The target was the KH-like domain of the GTPase Der from *Helicobacter pylori*.

Target sequence: KRIPTSLLNSVINQATQKHPLPSDGGKLVKVYYATQFATKPPQISLIMNRPKALHFSYKRYLINTLRKEFNFLGTPLILNAKDKK

Starting binder sequence: SLEDIKEEARDVVDEIKDLLEEIEDKEEKIEEAKEVISIWEKRAKSDEDAKEVLELLIKKMKEYLKEIEAQ

Predicted complex (target, then binder):
């Protein structure tokens, strides 16, 4: 199942505005773009100004939101932000 | 600060360019770049905290779109 990119970004934006990511060193943490690049399982990449600030609890919040909005209940959903390694 | 905003926009656009360059089909790449711009234009209307960065993102991505179209 593939989520249309515009809907995915709308839902992520709404979720982050409702419950903003905690600041990192006094700086705002923002998600600027989200894209789904796989379907089995669904895998979503977040483009963030501070990807290392995407902590476990917030990632869970976004996953739960996506599962509810896009009817992925009971489906493994992978969400990540690019690490600079 | 203005320099922080510029650096953030550059980093985000660079990462998006990397994603788009993995698309082999030129027309598909153009369509995805337009979608990115559209998403940011809508968000700039409501996300006041990110508005300055978003405006730079849009400008830079439009420049990249013109480069793709000229290939």
């Amino acid at each position: 199942k593939r989520i249309p990119t515009s809907l995915l970004n709308s839902v992520i934006n709404q979720a982050t505005q409702k419950h903003p990511l905690p600041s990192d060193g006094g700086k705002l943490v923002k998600v600027y773009y989200a894209t789904q690049f796989a379907t089995k399982p669904p895998q979503i990449s977040l483009i963030m100004n501070r990807p290392k600030a995407l902590h476990f609890s917030y990632k869970r919040y976004l996953i739960n939101t996506l599962r509810k909005e896009f009817n992925f209940l009971g489906t493994p959903l992978i969400l990540n932000a690019k690490d600079k390694k | 600060s203005l320099e922080d905003i510029k650096e953030e926009a550059r980093d985000v656009v660079d990462e998006i360019k990397d994603l788009l360059e993995e698309i082999e089909d030129k027309e598909e790449k153009i369509e995805e770049a337009k979608e990115v711009i559209s998403i940011w234009e809508k968000r700039a209307k409501s996300d006041e905290d990110a508005k300055e960065v978003l405006e730079l993102l849009i400008k830079k991505m439009k420049e990249y779109l013109k480069e793709i179209e000229a290939q």

All structures and binding outcomes below were predicted from modeled interfaces, and none was measured.

## Round 1

Changing glutamate 8 to histidine in the starting design, the first parent, shifted predicted binding very unfavorably. From the binder's first helix, Glu8 had hydrogen-bonded to and packed against target Tyr32 and Asn49. The variant could not be placed reliably, perhaps because a short, rigid imidazole cannot bridge both residues. The parent was retained.

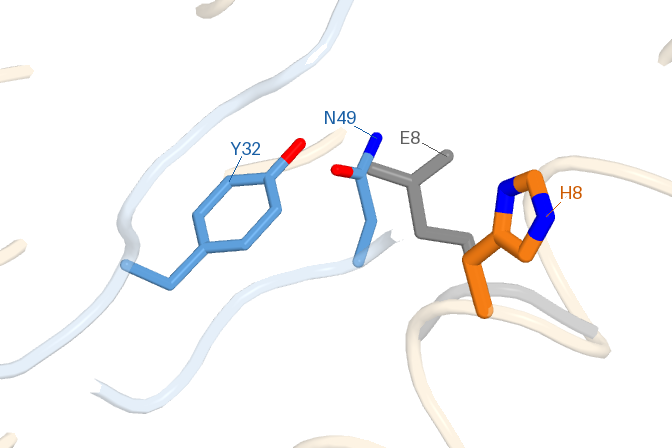
Glutamate 8 to histidine, overlaid on the parent's pose near target Tyr32 and Asn49, with the old side chain gray, the new one orange and target residues blue. Only one of the repeated predictions is pictured each time, with dashes for its possible hydrogen bonds; a bond that most other predictions lack is treated as absent in the text.

## Round 2

Substituting aspartate 4 to threonine, glutamate 8 to arginine and glutamate 15 to lysine severely compromised predicted affinity. Arg8 lost the hydrogen bonds to target Tyr32 and Asn49 and brought a positive charge near target Arg50, a plausible source of repulsion. Lys15 still lay against target Ile47 and bonded to the Lys82 backbone, while Thr4 only grazed Arg50. The set was discarded.

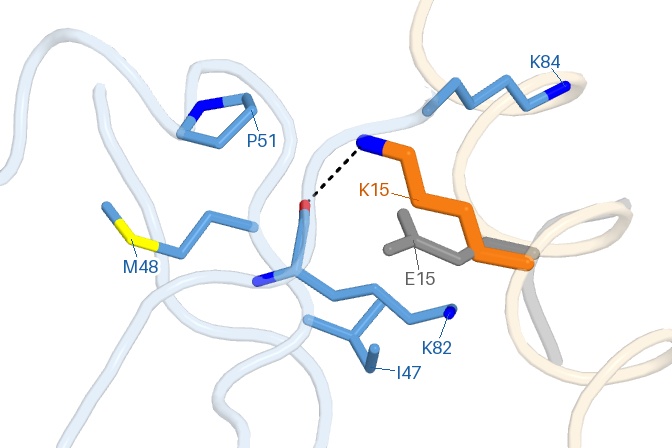
Glutamate 15 to lysine, with target Ile47, Met48, Pro51, Lys82 and Lys84.

## Round 3

The variant combining arginine 43 to asparagine, serine 46 to threonine and glutamate 52 to alanine looked like a long step backward in the model. Asn43, in the second helix, kept a hydrogen bond to target Asn13 but lost the one to the Val31 backbone. Neither Thr46 nor Ala52 made lasting contact, which implicated the shortened residue 43 without isolating it. The parent stood.

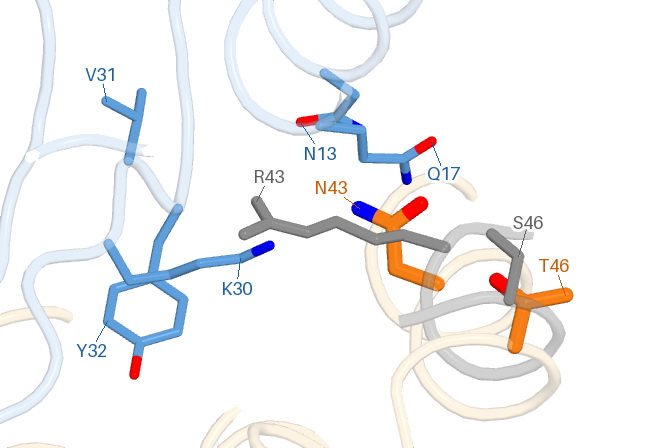
Arginine 43 to asparagine and serine 46 to threonine, with target Asn13, Gln17, Lys30, Val31 and Tyr32.

## Round 4

For glutamate 8 to asparagine, glutamate 15 to tryptophan and isoleucine 39 to serine together, the prediction was a steep decline in affinity. No dependable complex emerged. The substitutions shortened the partner of target Tyr32 and Asn49, put a bulky ring beside target Ile47, and removed a hydrophobic side chain from target Thr5, Asn9 and Tyr33. Any could have contributed, and none was kept.

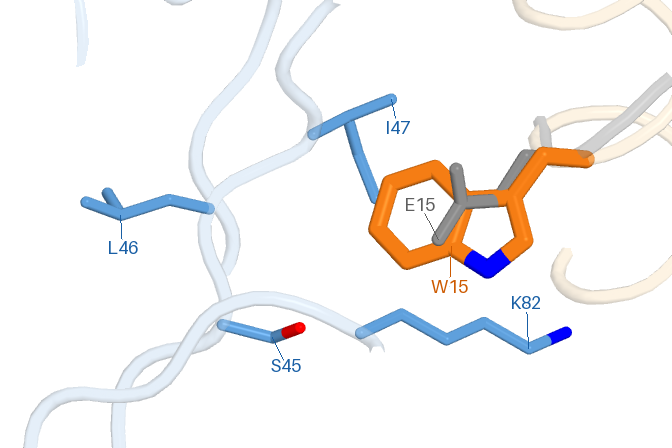
Glutamate 15 to tryptophan, overlaid on the parent's pose near target Ser45, Leu46, Ile47 and Lys82.

## Round 5

Relative to the parent, valine 12 to glutamine seemed to strongly disfavor complex formation in the model. Val12 had rested against target Tyr32, and the variant found no convincing placement. A longer, polar side chain probably suited this close nonpolar contact poorly. Valine stayed.

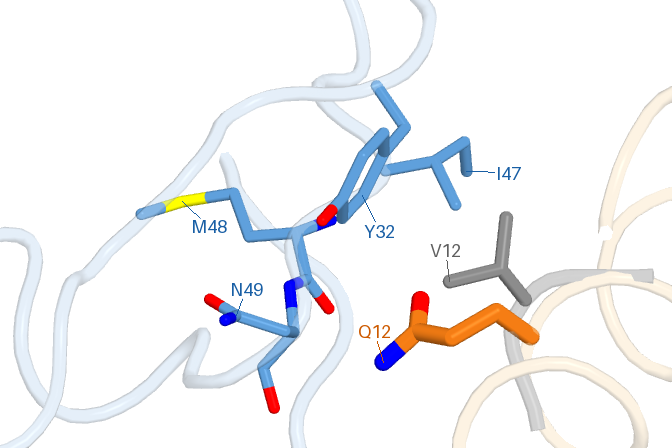
Valine 12 to glutamine, overlaid on the parent's pose near target Tyr32, Ile47, Met48 and Asn49.

## Round 6

The binder bearing glutamate 8 to glutamine, glutamate 35 to glutamine and serine 46 to asparagine was predicted to engage the target less tightly than the parent. Gln8 held on to target Asn49 but released Tyr32. Gln35 still touched target Thr5 but lost the bond to the Ser6 backbone, and residue 46 remained marginal. The missing hydrogen bonds may explain the decline, and the set was dropped.

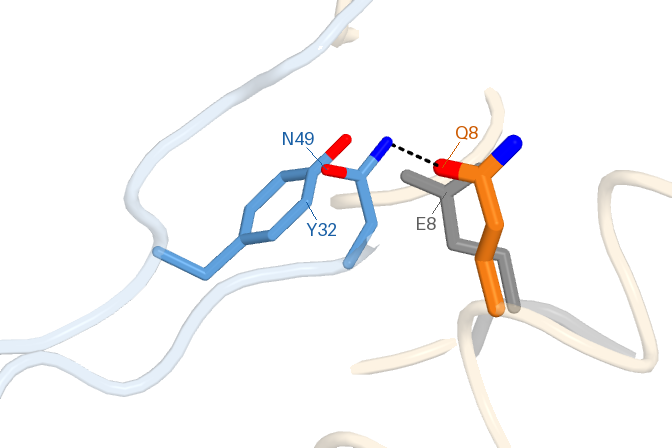
Glutamate 8 to glutamine, with target Tyr32 and Asn49.

## Round 7

Glutamate 15 to methionine, when placed in the parent, shifted predicted binding favorably. Met15 kept the packing on target Ile47 and Lys82 and extended it to Lys84, which also gained a salt bridge with binder Asp11. Binder Arg43 lost contact with target Asn13. A flexible, nonpolar side chain plausibly matched the isoleucine and the lysines' hydrocarbon stems better than a carboxylate did. This variant became the parent.

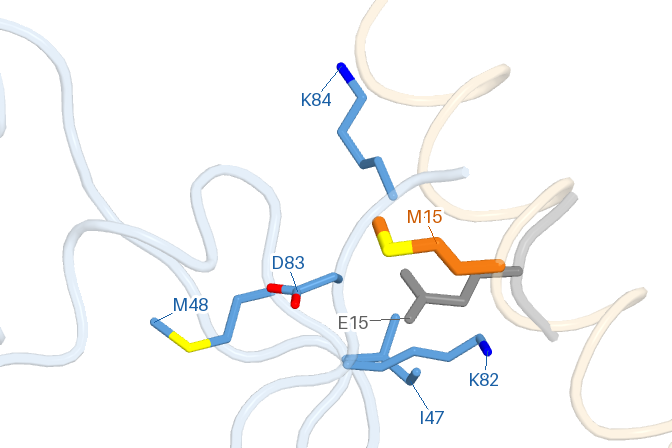
Glutamate 15 to methionine, with target Ile47, Met48, Lys82, Asp83 and Lys84.

## Round 8

The isoleucine 16 to methionine substitution left predicted affinity essentially intact. Both side chains lay against target Tyr33 and Ile47, suggesting that this patch accepted either hydrophobic shape. Elsewhere, binder Val12 gained contact with target Asn49, and binder Glu35 lost its bond to the target Ser6 backbone. Ile16 was retained.

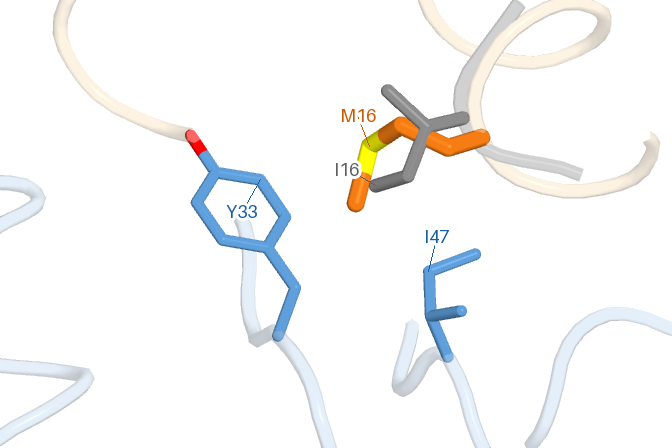
Isoleucine 16 to methionine, with target Tyr33 and Ile47.

## Round 9

The mutant carrying valine 12 to phenylalanine, leucine 19 to lysine and glutamate 35 to glutamine looked like a major setback in the prediction. Its position on the target was unresolved. Phe12 may have crowded target Tyr32, while Lys19 put a positive charge where leucine had met target Ile47 and Lys82. Their effects could not be separated from that of Gln35, and the parent was kept.

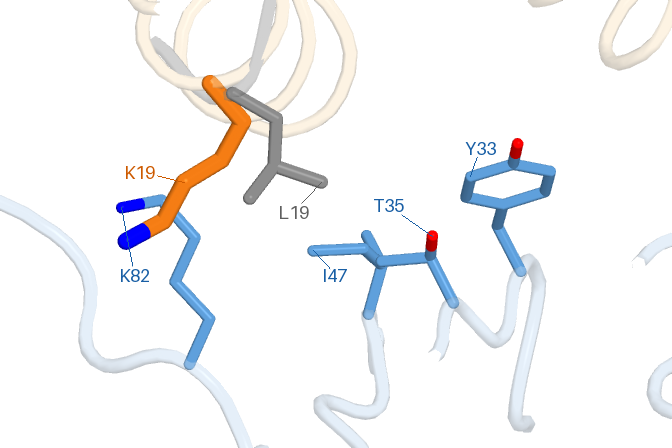
Leucine 19 to lysine, overlaid on the parent's pose near target Tyr33, Thr35, Ile47 and Lys82.

## Round 10

For alanine 50 to glycine, predicted affinity showed no real departure from the parent. Ala50, in the third helix, had only brushed target Lys30 and Tyr32, and glycine brushed Lys30 alone, so the methyl group apparently contributed little. Binder Arg43 gained a bond to the target Tyr32 backbone, while binder Asp49 left target Leu28. The substitution was not adopted.

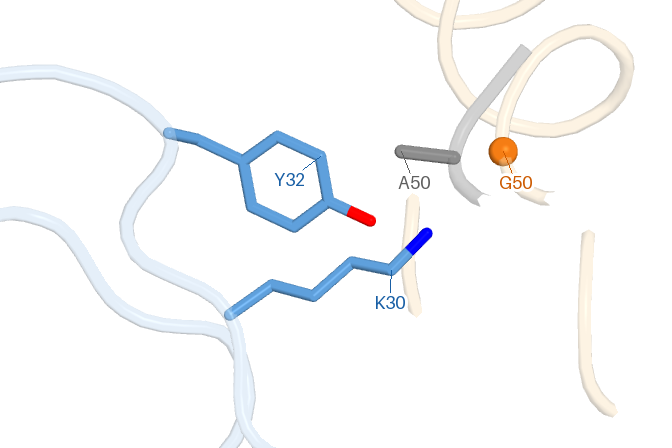
Alanine 50 to glycine, with target Lys30 and Tyr32.

## Round 11

Together, valine 12 to alanine, glutamate 35 to arginine and isoleucine 39 to valine seemed to heavily disfavor the modeled complex. Ala12 scarcely reached target Tyr32, and binder Ile16 and Leu54 lost their packing on target Tyr33 and Tyr32, respectively. Arg35 still touched target Thr5, and Val39 kept target Asn9 and Tyr33. Looser packing around the tyrosines was a likely cause, and the parent remained.

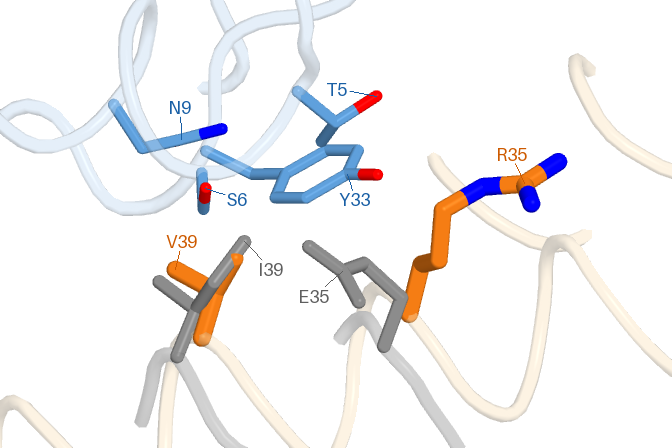
Isoleucine 39 to valine and glutamate 35 to arginine, with target Thr5, Ser6, Asn9 and Tyr33.

## Round 12

The binder bearing leucine 54 to lysine was expected to bind less tightly than the parent. Leu54 had packed against target Tyr32 from the third helix, whereas lysine gave up that contact and sat near target Lys30. Trading a hydrophobic contact for neighboring positive charges probably accounted for the loss. Leucine was kept.

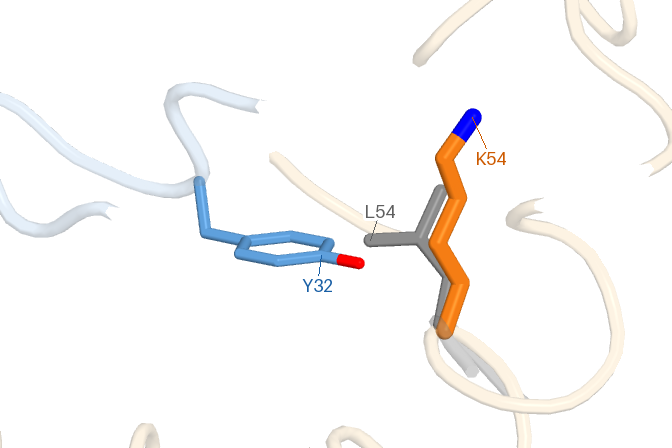
Leucine 54 to lysine, with target Tyr32.

## Round 13

Introducing arginine 43 to valine shifted predicted binding sharply for the worse. Arg43 had hydrogen-bonded to the target Val31 backbone despite lying near the positive Lys30, and the variant had no trustworthy bound position. As with asparagine in round 3, a short side chain presumably could not reach that backbone. Arginine stayed.

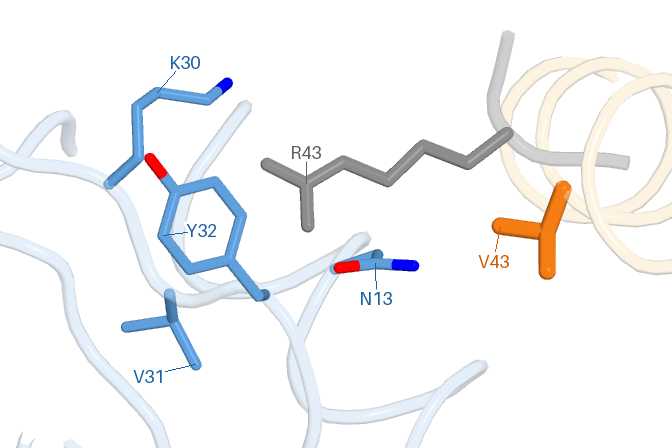
Arginine 43 to valine, with target Asn13, Lys30, Val31 and Tyr32.

## Round 14

Substituting valine 12 to leucine, glutamate 35 to aspartate and leucine 54 to glutamate greatly compromised predicted affinity. The model did not settle on a complex. Two residues touching target Tyr32 had changed, one enlarged and the other given a charge, and the partner of target Thr5 had been shortened. No single cause could be assigned, and the set was discarded.

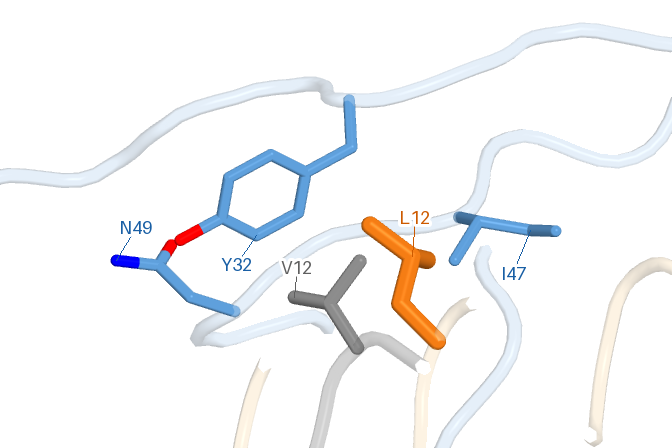
Valine 12 to leucine, overlaid on the parent's pose near target Tyr32, Ile47 and Asn49.

## Round 15

The variant with glutamate 35 to threonine, isoleucine 39 to leucine and tryptophan 40 to isoleucine looked about even with the parent in predicted binding. Thr35 still touched target Thr5, and Leu39 added target Ser6 to its contacts with Asn9 and Tyr33. Hydrogen bonds from residues 35 and 40 to the target backbone disappeared. New contacts, including binder Glu32 bonding to target Thr5 and binder Arg43 lying against target Tyr32, may have compensated. The parent was unchanged.

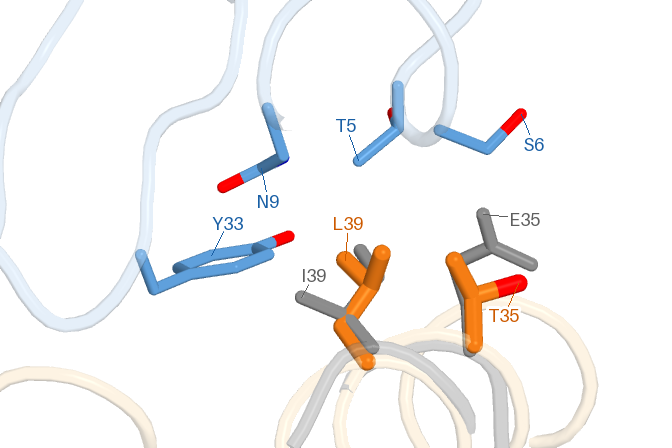
Isoleucine 39 to leucine and glutamate 35 to threonine, with target Thr5, Ser6, Asn9 and Tyr33.

## Round 16

For arginine 10 to glutamate, glutamate 35 to leucine and leucine 57 to methionine together, the prediction was an improvement in affinity. Residue 10 stayed clear of the target, Leu35 touched target Thr5 without the Ser6 backbone bond, and Met57 remained against target Tyr32. That tyrosine gained packing from binder Trp40 and lost it from Glu8 and Val53. The contacts did not clearly explain the gain, and all three substitutions entered the new parent.

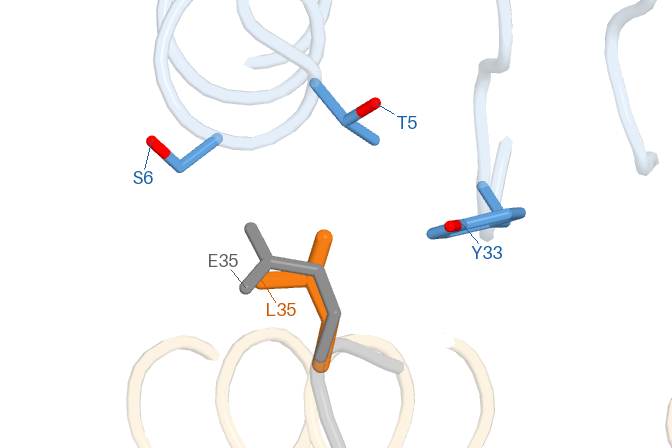
Glutamate 35 to leucine, with target Thr5, Ser6 and Tyr33.

## Round 17

Relative to the parent, methionine 57 to glutamine seemed to strongly disfavor complex formation in the model. Met57 had lain against target Tyr32, and the variant could not be positioned with confidence. Because glutamine is similar in length and both leucine and methionine were accommodated, polarity was the likely problem. Methionine was retained.

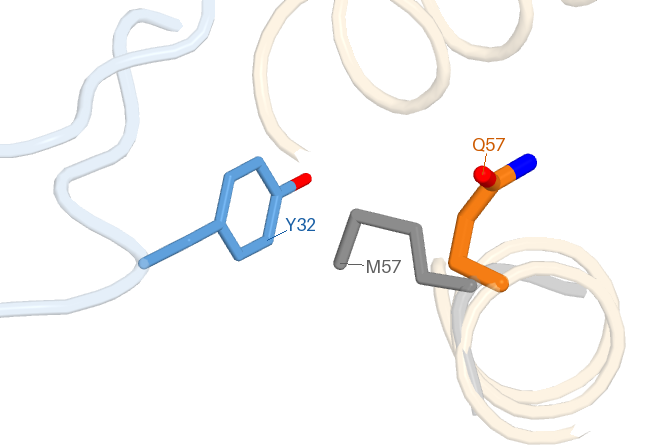
Methionine 57 to glutamine, overlaid on the parent's pose near target Tyr32.

## Final design and target preferences

The best design came from round 16 and carried Glu10, Met15, Leu35 and Met57. Its interface was modeled with confidence, and its predicted binding was far better than that of the starting design.

Final binder sequence: SLEDIKEEAEDVVDMIKDLLEEIEDKEEKIEEAKLVISIWEKRAKSDEDAKEVLELMIKKMKEYLKEIEAQ

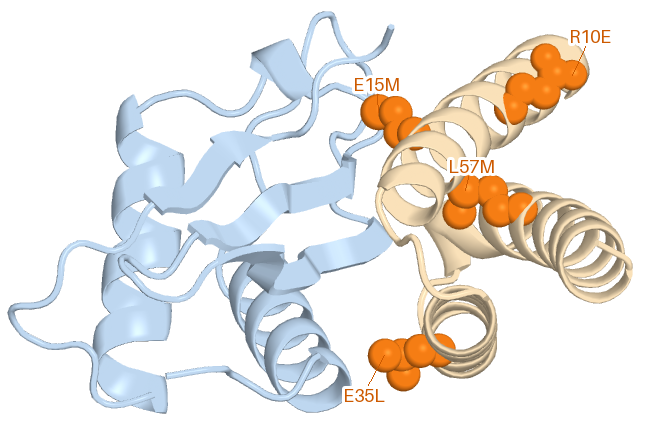
The final complex, with the target pale blue, the binder pale orange and side chains that differ from the start shown as orange spheres.

The predictions favored nonpolar packing around target Tyr32, supplied by valine at binder position 12, leucine at 54 and methionine or leucine at 57. Beside it, target Tyr33 and Ile47 were covered by hydrophobic residues at binder positions 16, 19, 36 and 39, with methionine tolerated at 16. Methionine was preferred to glutamate at 15, against target Ile47, Lys82 and Lys84.

The favored polar anchors were binder Glu8, bonded to target Tyr32 and Asn49, and binder Arg43, reaching the target Val31 backbone. Binder Asp11 and Asp47 paired with target Lys84 and Lys30, respectively, but were never varied. Positions 35, 40 and 50 appeared more permissive, although 35 and 40 changed only in combinations.

The predictions argued against replacing Glu8, shortening Arg43, altering the size of Val12, or putting polar or charged side chains at 12, 54 or 57.